# Antibody Fv substitutions against glutaredoxin

Target, glutaredoxin: MSETVFQHIQNLIDANPVMLFMKGDKLFPQCGFSARVVQILTHLGVPFETCNILESAELRQGIKDFSQWPTVPQLYVKGEFVGGCDIVTDMYQSGELETLLTEKGIATANA

Starting Fv: VH: EVTLKESGPALVKPTQTLTLTCTFSGFSLSGVYLAIGWIRQPPGKALEWLANIYWRGSKVYNPSLKNRLTISKDTSKNQVVLTMTNMDPVDTATYYCARADVKSYGVWGQGTMVTVSS VL: DIQMTQSPSSLSASVGDRVTITCLASEDINMALAWYQQKPGKAPKLLIYAASYLQSGVPSRFSGSGSGTDYTLTISSLQPEDFATYYCQQRYGITRTFGGGTKVEIK

Predicted complex (target, then binder):
């Protein structure tokens, strides 16, 4: 794995308080898992940035190696890996996701 | 090494409240996604999920049992406590605590048998 | 609440057989499914997470597949230590539901 791909991933995570690595983008998710996380973050009114891992095979493999997580999407909040679709969905439905965002100082719409 | 251990009474009378404690070691409830769950199994029958408590204190209960269950944690003691009110002989089961992370319930206690009988 | 229907409830098989166990969810769980093995007197052991990912230390003869509502656990060549009860478990929503279990017995 190239150190430049890891540096790129780290730079995106560091620059964006809520960072989503996904298939596709906010407007046009390319898989149901990615679409679900976009829907959750949009419903909560959270500002977030996306990175489309389909743009580069190196990036696609790099994000899995970087996180030691086998799937995409991958959500990062203030530099910490939160999880993929099932974890984010569980945390959203339990209230844990909104609590995490509040603890990290990330504004939600309707707060 | 990550371990969990259930403790509580082996025998409970009908109508009494059961209190079970899960004591864990080798990790803390400080990860981004972590939960301790309780699962029971009547002799010869299927597993039944009871409740989860998450690192940040959120709690989720099996809807069919939620009026009888309370789950809580004491992070200073590395313990999670489940109470179940109004015990009945049909609640006789082995009770497990288990840790959930991103890979589902990957670590289980050995279980504790609870018999409900007069 | 998401119901999990597991079939068969039991089966008899010989060492070396290919064994297939199915699990049907009452709604789309988006591959948020785990499989557990349980031997008598023991706690369940996680085998498969995220429908198809093998837990560390689990033999490669175990595999999981499926999507949507239909999921399958396959044991490609049954070994003596695989005679056990197997459970699926959904974790897509806020609750957790186990299937009814499949007991795999020696023929």
């Amino acid at each position: 794995m190239s150190e430049t791909v890891f540096q790129h991933i780290q730079n995106l995570i560091d620059a964006n308080p809520v960072m989503l690595f996904m298939k596709g983008d906010k407007l046009f998710p390319q898989c149901g898992f990615s679409a679900r996380v976009v829907q959750i973050l949009t419903h909560l009114g959270v500002p977030f940035e996306t990175c489309n891992i389909l743009e580069s095979a190196e990036l696609r493999q790099g994000i899995k190696d970087f996180s030691q997580w086998p799937t995409v999407p991958q959500l990062y909040v203030k530099g910490e890996f939160v999880g993929g679709c099932d974890i984010v969905t569980d945390m959203y439905q339990s209230g844990e996701l909104e609590t995490l965002l509040t603890e990290k100082g990330i504004a939600t719409a309707n707060a | 090494e990550v371990t969990l251990k259930e403790s509580g009474p082996a025998l409970v009378k009908p109508t009494q409240t059961l209190t079970l404690t899960c004591t864990f070691s080798g990790f803390s409830l400080s990860g981004v996604y972590l939960a301790i769950g309780w699962i029971r199994q009547p002799p010869g029958k299927a597993l039944e999920w009871l409740a989860n408590i998450y690192w940040r204190g959120s709690k989720v209960y099996n809807p069919s049992l939620k009026n009888r269950l309370t789950i809580s944690k004491d992070t200073s003691k590395n313990q999670v406590v489940l109470t179940m009110t109004n015990m009945d002989p049909v609640d006789t089961a082995t009770y497990y605590c288990a840790r959930a992370d991103v890979k589902s319930y990957g670590v289980w206690g050995q279980g504790t048998m609870v018999t409900v009988s007069s | 609440d998401i119901q999990m229907t597991q079939s068969p409830s039991s089966l008899s098989a010989s060492v070396g057989d290919r064994v297939t166990i199915t699990c049907l969810a009452s709604e789309d769980i988006n591959m948020a499914l785990a499989w557990y093995q349980q031997k008598p007197g023991k706690a369940p052991k996680l085998l498969i997470y995220a429908a198809s990912y093998l837990q560390s230390g689990v033999p490669s003869r175990f595999s999981g597949s499926g999507s949507g509502t239909d999921y399958t656990l396959t044991i490609s060549s049954l070994q003596p230590e695989d005679f056990a009860t197997y459970y699926c478990q959904q974790r897509y929503g806020i609750t957790r539901t186990f299937g009814g279990g499949t007991k795999v017995e020696i023929k």

Binder residues carry the prefix H: (heavy) or L: (light), and unprefixed residues belong to the target. Numbering is sequential along each chain rather than by an antibody scheme. All structures and binding effects here were predicted, and none was measured.

The site centred on a helical stretch of the target bearing D86 and D90, which formed salt bridges with L:R91 and L:R96, respectively. H:Y33 and H:Y54 also hydrogen-bonded to D90. CDR-H2 lay against S94, E96, T99, L100 and E103, while the light chain reached F33 and P70.

## L:R91G

Predicted affinity was lower with L:R91G, so the starting design remained the parent. This CDR-L3 arginine had formed a salt bridge with D86. The mutant could not be placed reliably on the target, but glycine has no side chain and presumably left the aspartate without its charged partner.

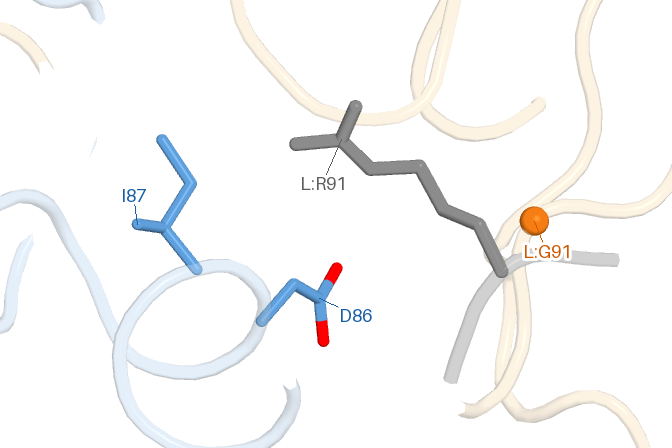
L:R91G beside D86 and I87, with the old side chain in gray, the new residue in orange and target residues in blue. The close-ups each come from a single predicted structure, whose polar contacts are dashed; a bond that most other predictions lack is treated as absent in the text.

## H:S58G

H:S58G greatly improved predicted binding, and this mutant became the parent. The CDR-H2 serine had rested against E96, hydrogen-bonding to it through both side chain and backbone. Glycine kept only the backbone bond, but H:R56 gained its own backbone bond to E96, and L:A50 came against W69. Glycine's small size and conformational freedom may have let the loop settle more closely around the glutamate.

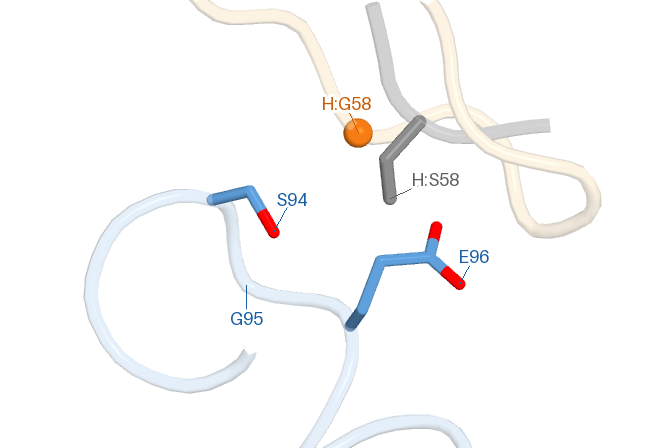
H:S58G with target residues S94, G95 and E96.

## L:D28W

The L:D28W mutant was far inferior by the score and was dropped. In the parent, this CDR-L1 aspartate lay against F33. No dependable structure emerged for the mutant, so it is only an inference that the large indole fitted poorly there.

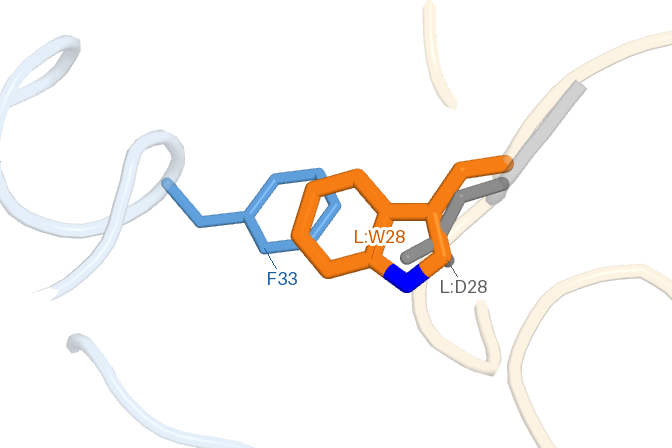
L:D28W near F33, overlaid on the parent's pose.

## H:Y54N, L:A32Y and L:A50L

Combining H:Y54N, L:A32Y and L:A50L sharply reduced predicted binding, and the parent stayed. H:Y54 had hydrogen-bonded to D90 and contacted S94 and E96. L:A32 had sat against D86, and L:A50 against W69 and P70. The mutant's binding mode was uncertain. Losing the tyrosine or crowding either alanine site could have been responsible.

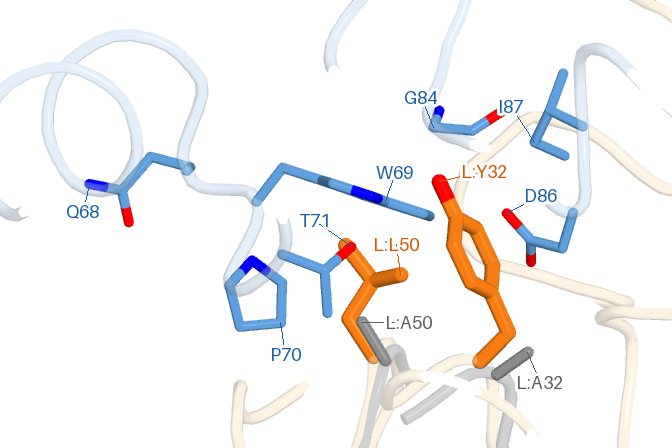
L:A32Y and L:A50L overlaid on the parent's pose, near W69, P70 and D86.

## H:R56T

With H:R56T, predicted affinity was much lower, and arginine was retained. The CDR-H2 arginine had stretched along T99 and L100 and formed salt bridges with E96 and E103. Although the mutant gave no trustworthy complex, a short, neutral threonine would be unlikely to supply either the reach or the charge pairing.

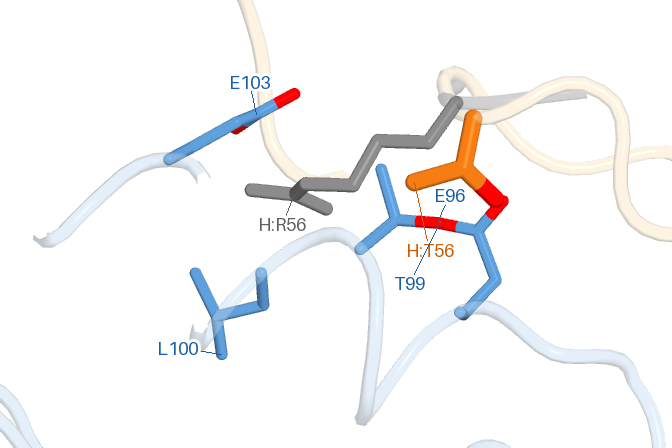
H:R56T overlaid on the parent's pose, with E96, T99, L100 and E103.

## H:R56K

H:R56K also reduced predicted binding greatly and was not kept. Lysine preserved the positive charge that had paired with E96 and E103, yet the mutant's placement was unresolved. Charge alone therefore seemed insufficient. Arginine's flat guanidinium group donates hydrogen bonds in several directions, which may suit a position between glutamates.

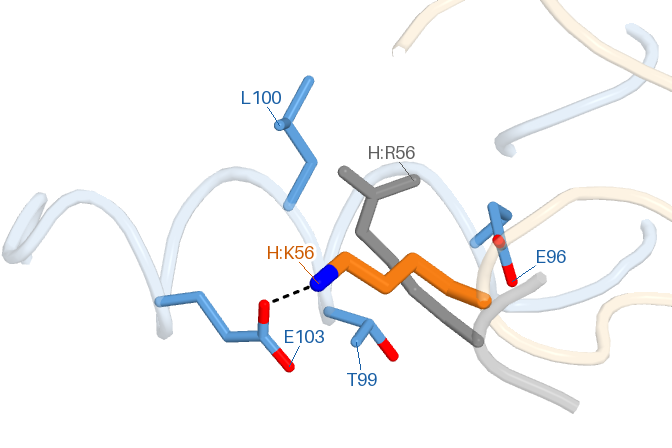
H:R56K with E96, T99, L100 and E103.

## H:G58K

By the score, H:G58K was far inferior to the parent, which was retained. Glycine had bonded to E96 through its backbone alone. No reliable geometry was obtained for lysine, but its long side chain may have disturbed that close approach, outweighing any attraction to the glutamate.

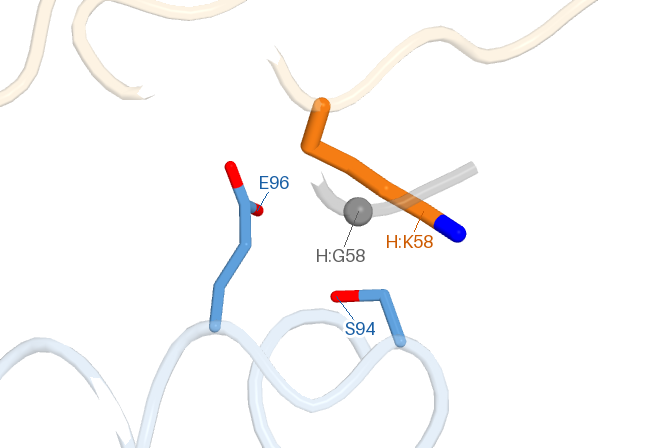
H:G58K beside S94 and E96.

## L:R96K

Predicted affinity was much higher with L:R96K, which joined H:S58G in the new parent. Both arginine and lysine formed a salt bridge with D90 from this CDR-L3 position. Elsewhere, H:V102 gained contact with I87, and L:R91 exchanged its salt bridge to D86 for simple packing. The slimmer lysine may have allowed a better local fit, though these shifts did not clearly explain so large a gain.

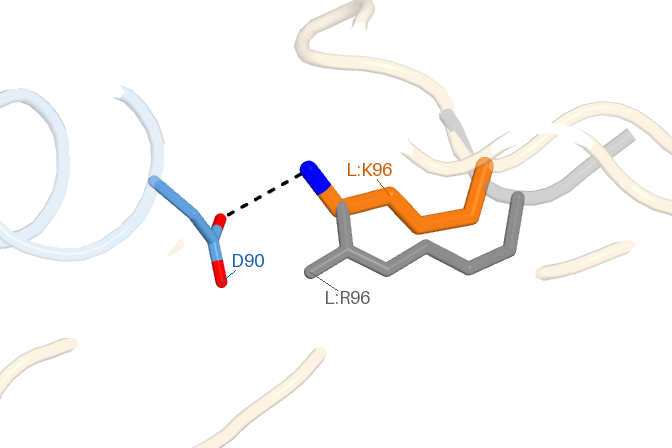
L:R96K with target residue D90.

## H:K59H

H:K59H left predicted binding essentially unchanged and was not carried forward. The CDR-H2 lysine had only grazed S94, whereas histidine formed a backbone-to-backbone hydrogen bond with it. That bond involved neither side chain and brought no evident net benefit.

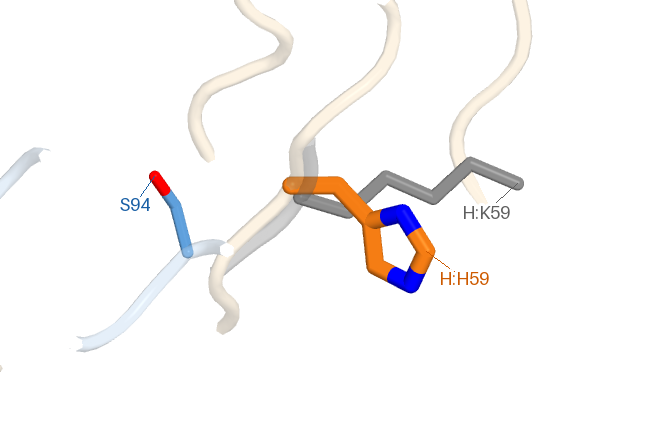
H:K59H beside S94.

## L:D28Y

L:D28Y lowered predicted affinity, so the parent kept aspartate. Where aspartate had packed against F33, tyrosine made only marginal contact, and both L:A50 and L:Y53 lost contact with W69. Together with the tryptophan result, this suggested that a bulky aromatic suited the position poorly, despite the neighbouring phenylalanine.

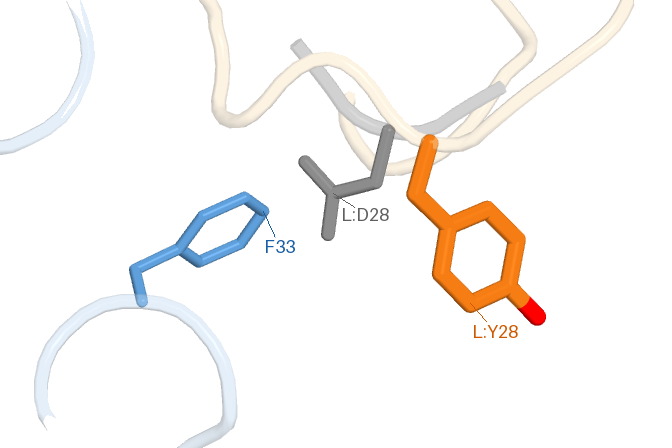
L:D28Y beside F33.

## H:R56A

Predicted binding was strongly reduced by H:R56A, and the substitution was discarded. Alanine still touched T99 but lost the contact with L100, the backbone bond to E96 and the salt bridges with E96 and E103. L:R91 also came away from D86. As with threonine and lysine, the result pointed to a need for arginine's particular reach and head group.

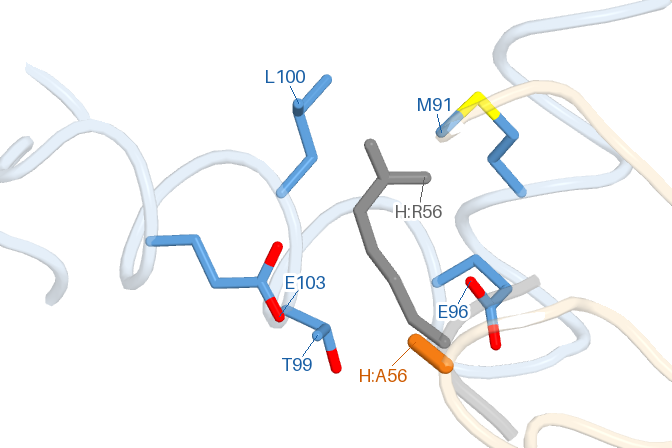
H:R56A with M91, E96, T99, L100 and E103.

## H:Y33H, H:R56N and L:Y53V

The mutant carrying H:Y33H, H:R56N and L:Y53V was far inferior by the score, leaving the parent in place. H:Y33 had covered I87 and M91 while hydrogen-bonding to D90, H:R56 had bridged E96 and E103, and L:Y53 had lain along Q68, W69 and P70. The new contacts could not be established. Earlier mutants made the arginine loss a plausible cause, but either tyrosine could also have mattered.

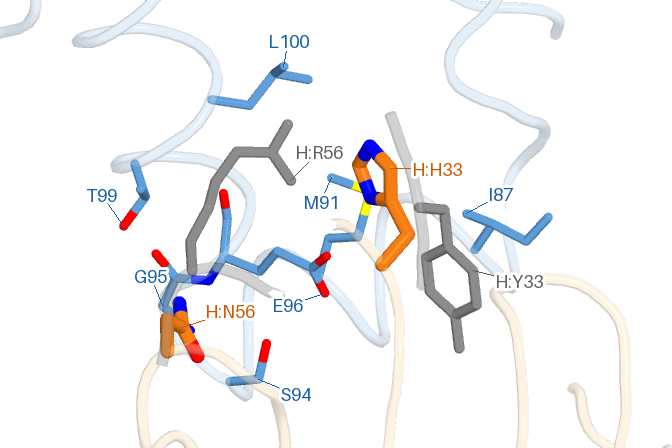
H:R56N and H:Y33H with I87, M91, E96, T99 and L100.

## L:N30Y

L:N30Y gave much lower predicted affinity and was set aside. The CDR-L1 asparagine had fitted against F33 and T71. Tyrosine may have been too large for that space, although the modelled complex was too uncertain to show it.

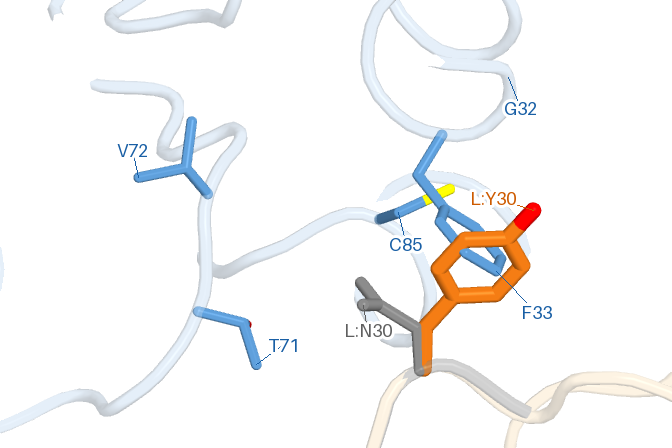
L:N30Y overlaid on the parent's pose, near F33, T71, V72 and C85.

## H:V32T, H:G58N and L:N30D

Together, H:V32T, H:G58N and L:N30D greatly reduced predicted binding, and the parent stood. H:V32 had contacted E80, V82 and L100, H:G58 had bonded to E96, and L:N30 had touched F33 and T71. The mutant had no well-defined placement. A hydroxyl in a largely hydrophobic contact, a side chain at the glycine site and an added charge arrived together, so their effects could not be separated.

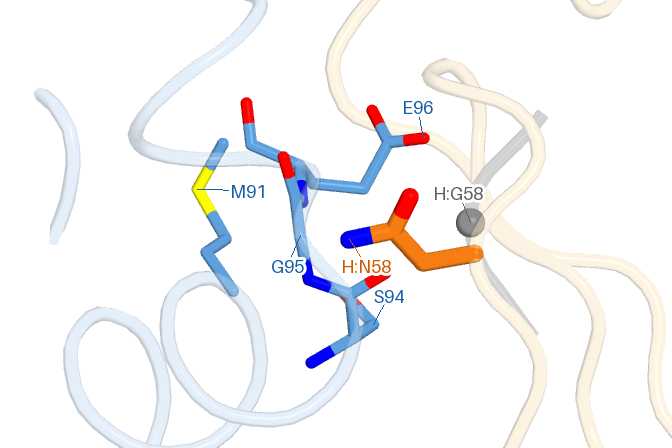
H:G58N overlaid on the parent's pose, with M91, S94, G95 and E96.

## H:Y54F, L:D28Y and L:Y53F

Predicted affinity was lower for the combination of H:Y54F, L:D28Y and L:Y53F, which was not adopted. H:F54 preserved the ring's packing but lacked the hydroxyl that had bonded to D90. L:Y28 scarcely reached F33, and L:F53 kept Q68 and P70 but lost W69. H:K59 gained a backbone bond to S94, while H:V60 drew away from S94 and L:R91 from D86. Since L:D28Y was unfavorable alone, any cost of the phenylalanines remained unclear.

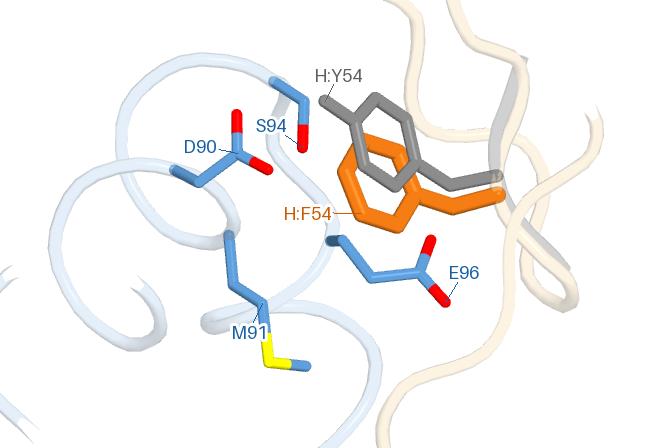
H:Y54F with D90, M91, S94 and E96.

## H:R56G, L:N30G and L:Y53E

H:R56G, L:N30G and L:Y53E produced a mutant far inferior by the score, and none was kept. H:G56 retained only the backbone bond to E96, L:G30 merely brushed F33, and L:E53 contacted P70 alone. L:Y49 picked up W69 as L:A50 lost it, and L:Y92 lost C85. Thinner packing and the missing salt bridges probably contributed.

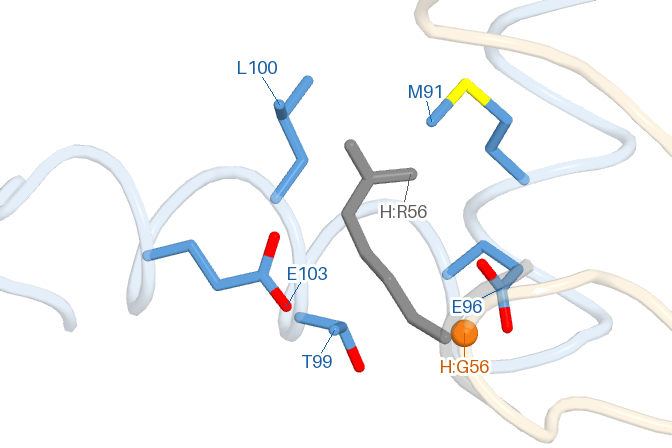
H:R56G with M91, E96, T99, L100 and E103.

## H:G58S, L:N30D and L:Y92F

With H:G58S, L:N30D and L:Y92F, predicted binding was much reduced, so the parent was unchanged. H:G58 had bonded to E96, L:N30 had met F33 and T71, and L:Y92 in CDR-L3 had rested on F33, C85 and D86. No reliable complex was obtained. Restoring serine reversed an earlier favorable substitution and was a likely contributor, though it was not isolated here.

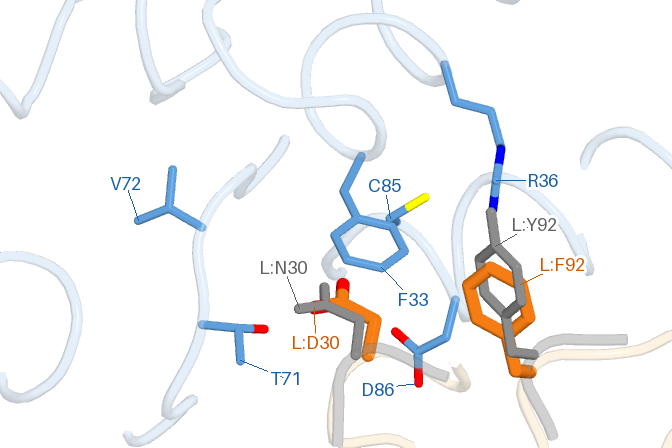
L:Y92F and L:N30D with F33, R36, T71, C85 and D86.

## H:V60S, L:N30D and L:Y92M

Predicted affinity was higher with H:V60S, L:N30D and L:Y92M, and all three were carried forward. H:V60 had packed against S94, whereas serine only skimmed D90 and S94. L:D30 kept the contacts with F33 and T71, and L:M92 those with F33, C85 and D86. H:K59 gained a backbone-to-backbone bond with S94, and L:R91 regained its salt bridge to D86 in place of packing. Flexible methionine may have eased the fit around D86, but no single substitution could be credited.

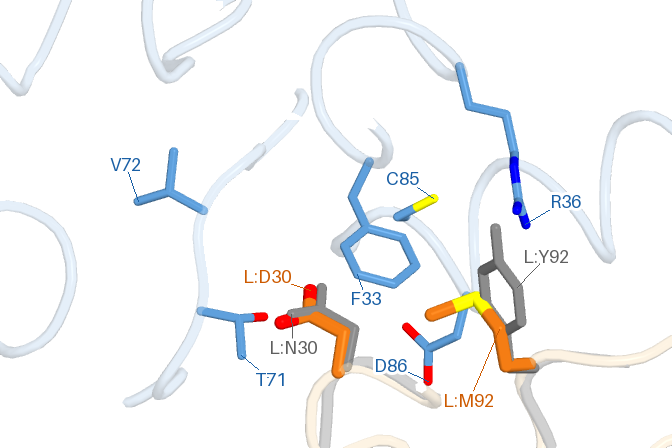
L:Y92M and L:N30D with F33, R36, T71, C85 and D86.

## Resulting design

The best design overall carried H:S58G, H:V60S, L:N30D, L:Y92M and L:R96K. Its predicted binding was greatly improved over the start, and its interface was modelled with confidence.

Final Fv: VH: EVTLKESGPALVKPTQTLTLTCTFSGFSLSGVYLAIGWIRQPPGKALEWLANIYWRGGKSYNPSLKNRLTISKDTSKNQVVLTMTNMDPVDTATYYCARADVKSYGVWGQGTMVTVSS VL: DIQMTQSPSSLSASVGDRVTITCLASEDIDMALAWYQQKPGKAPKLLIYAASYLQSGVPSRFSGSGSGTDYTLTISSLQPEDFATYYCQQRMGITKTFGGGTKVEIK

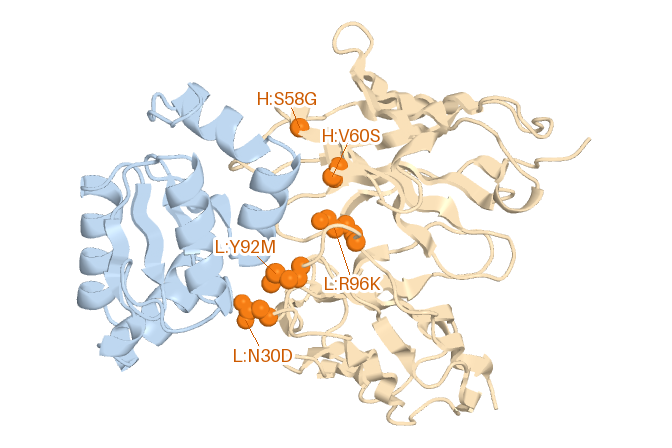
The final complex, with the target in pale blue, the binder in pale orange and side chains that differ from the start as orange spheres.

## What this target wanted from a binder

The predictions favored positive side chains matched in shape to the target's acidic residues: arginine at H:56 for E96 and E103, arginine at L:91 for D86, and lysine over arginine at L:96 for D90. Glycine was preferred at H:58, where the backbone engaged E96.

The best model also kept H:Y33 and H:Y54 bonded to D90, H:V32 against V82 and L100, L:Y53 along the Q68–P70 loop, and small alanines at L:32 and L:50. These positions were changed only in combinations, so their individual needs were less certain. Near F33, it placed compact aspartates at L:28 and L:30 and methionine at L:92.

The predictions disfavored replacing H:R56, even with lysine, removing the L:R91 side chain, adding a side chain at H:58, and putting bulky aromatics at L:28 or L:30.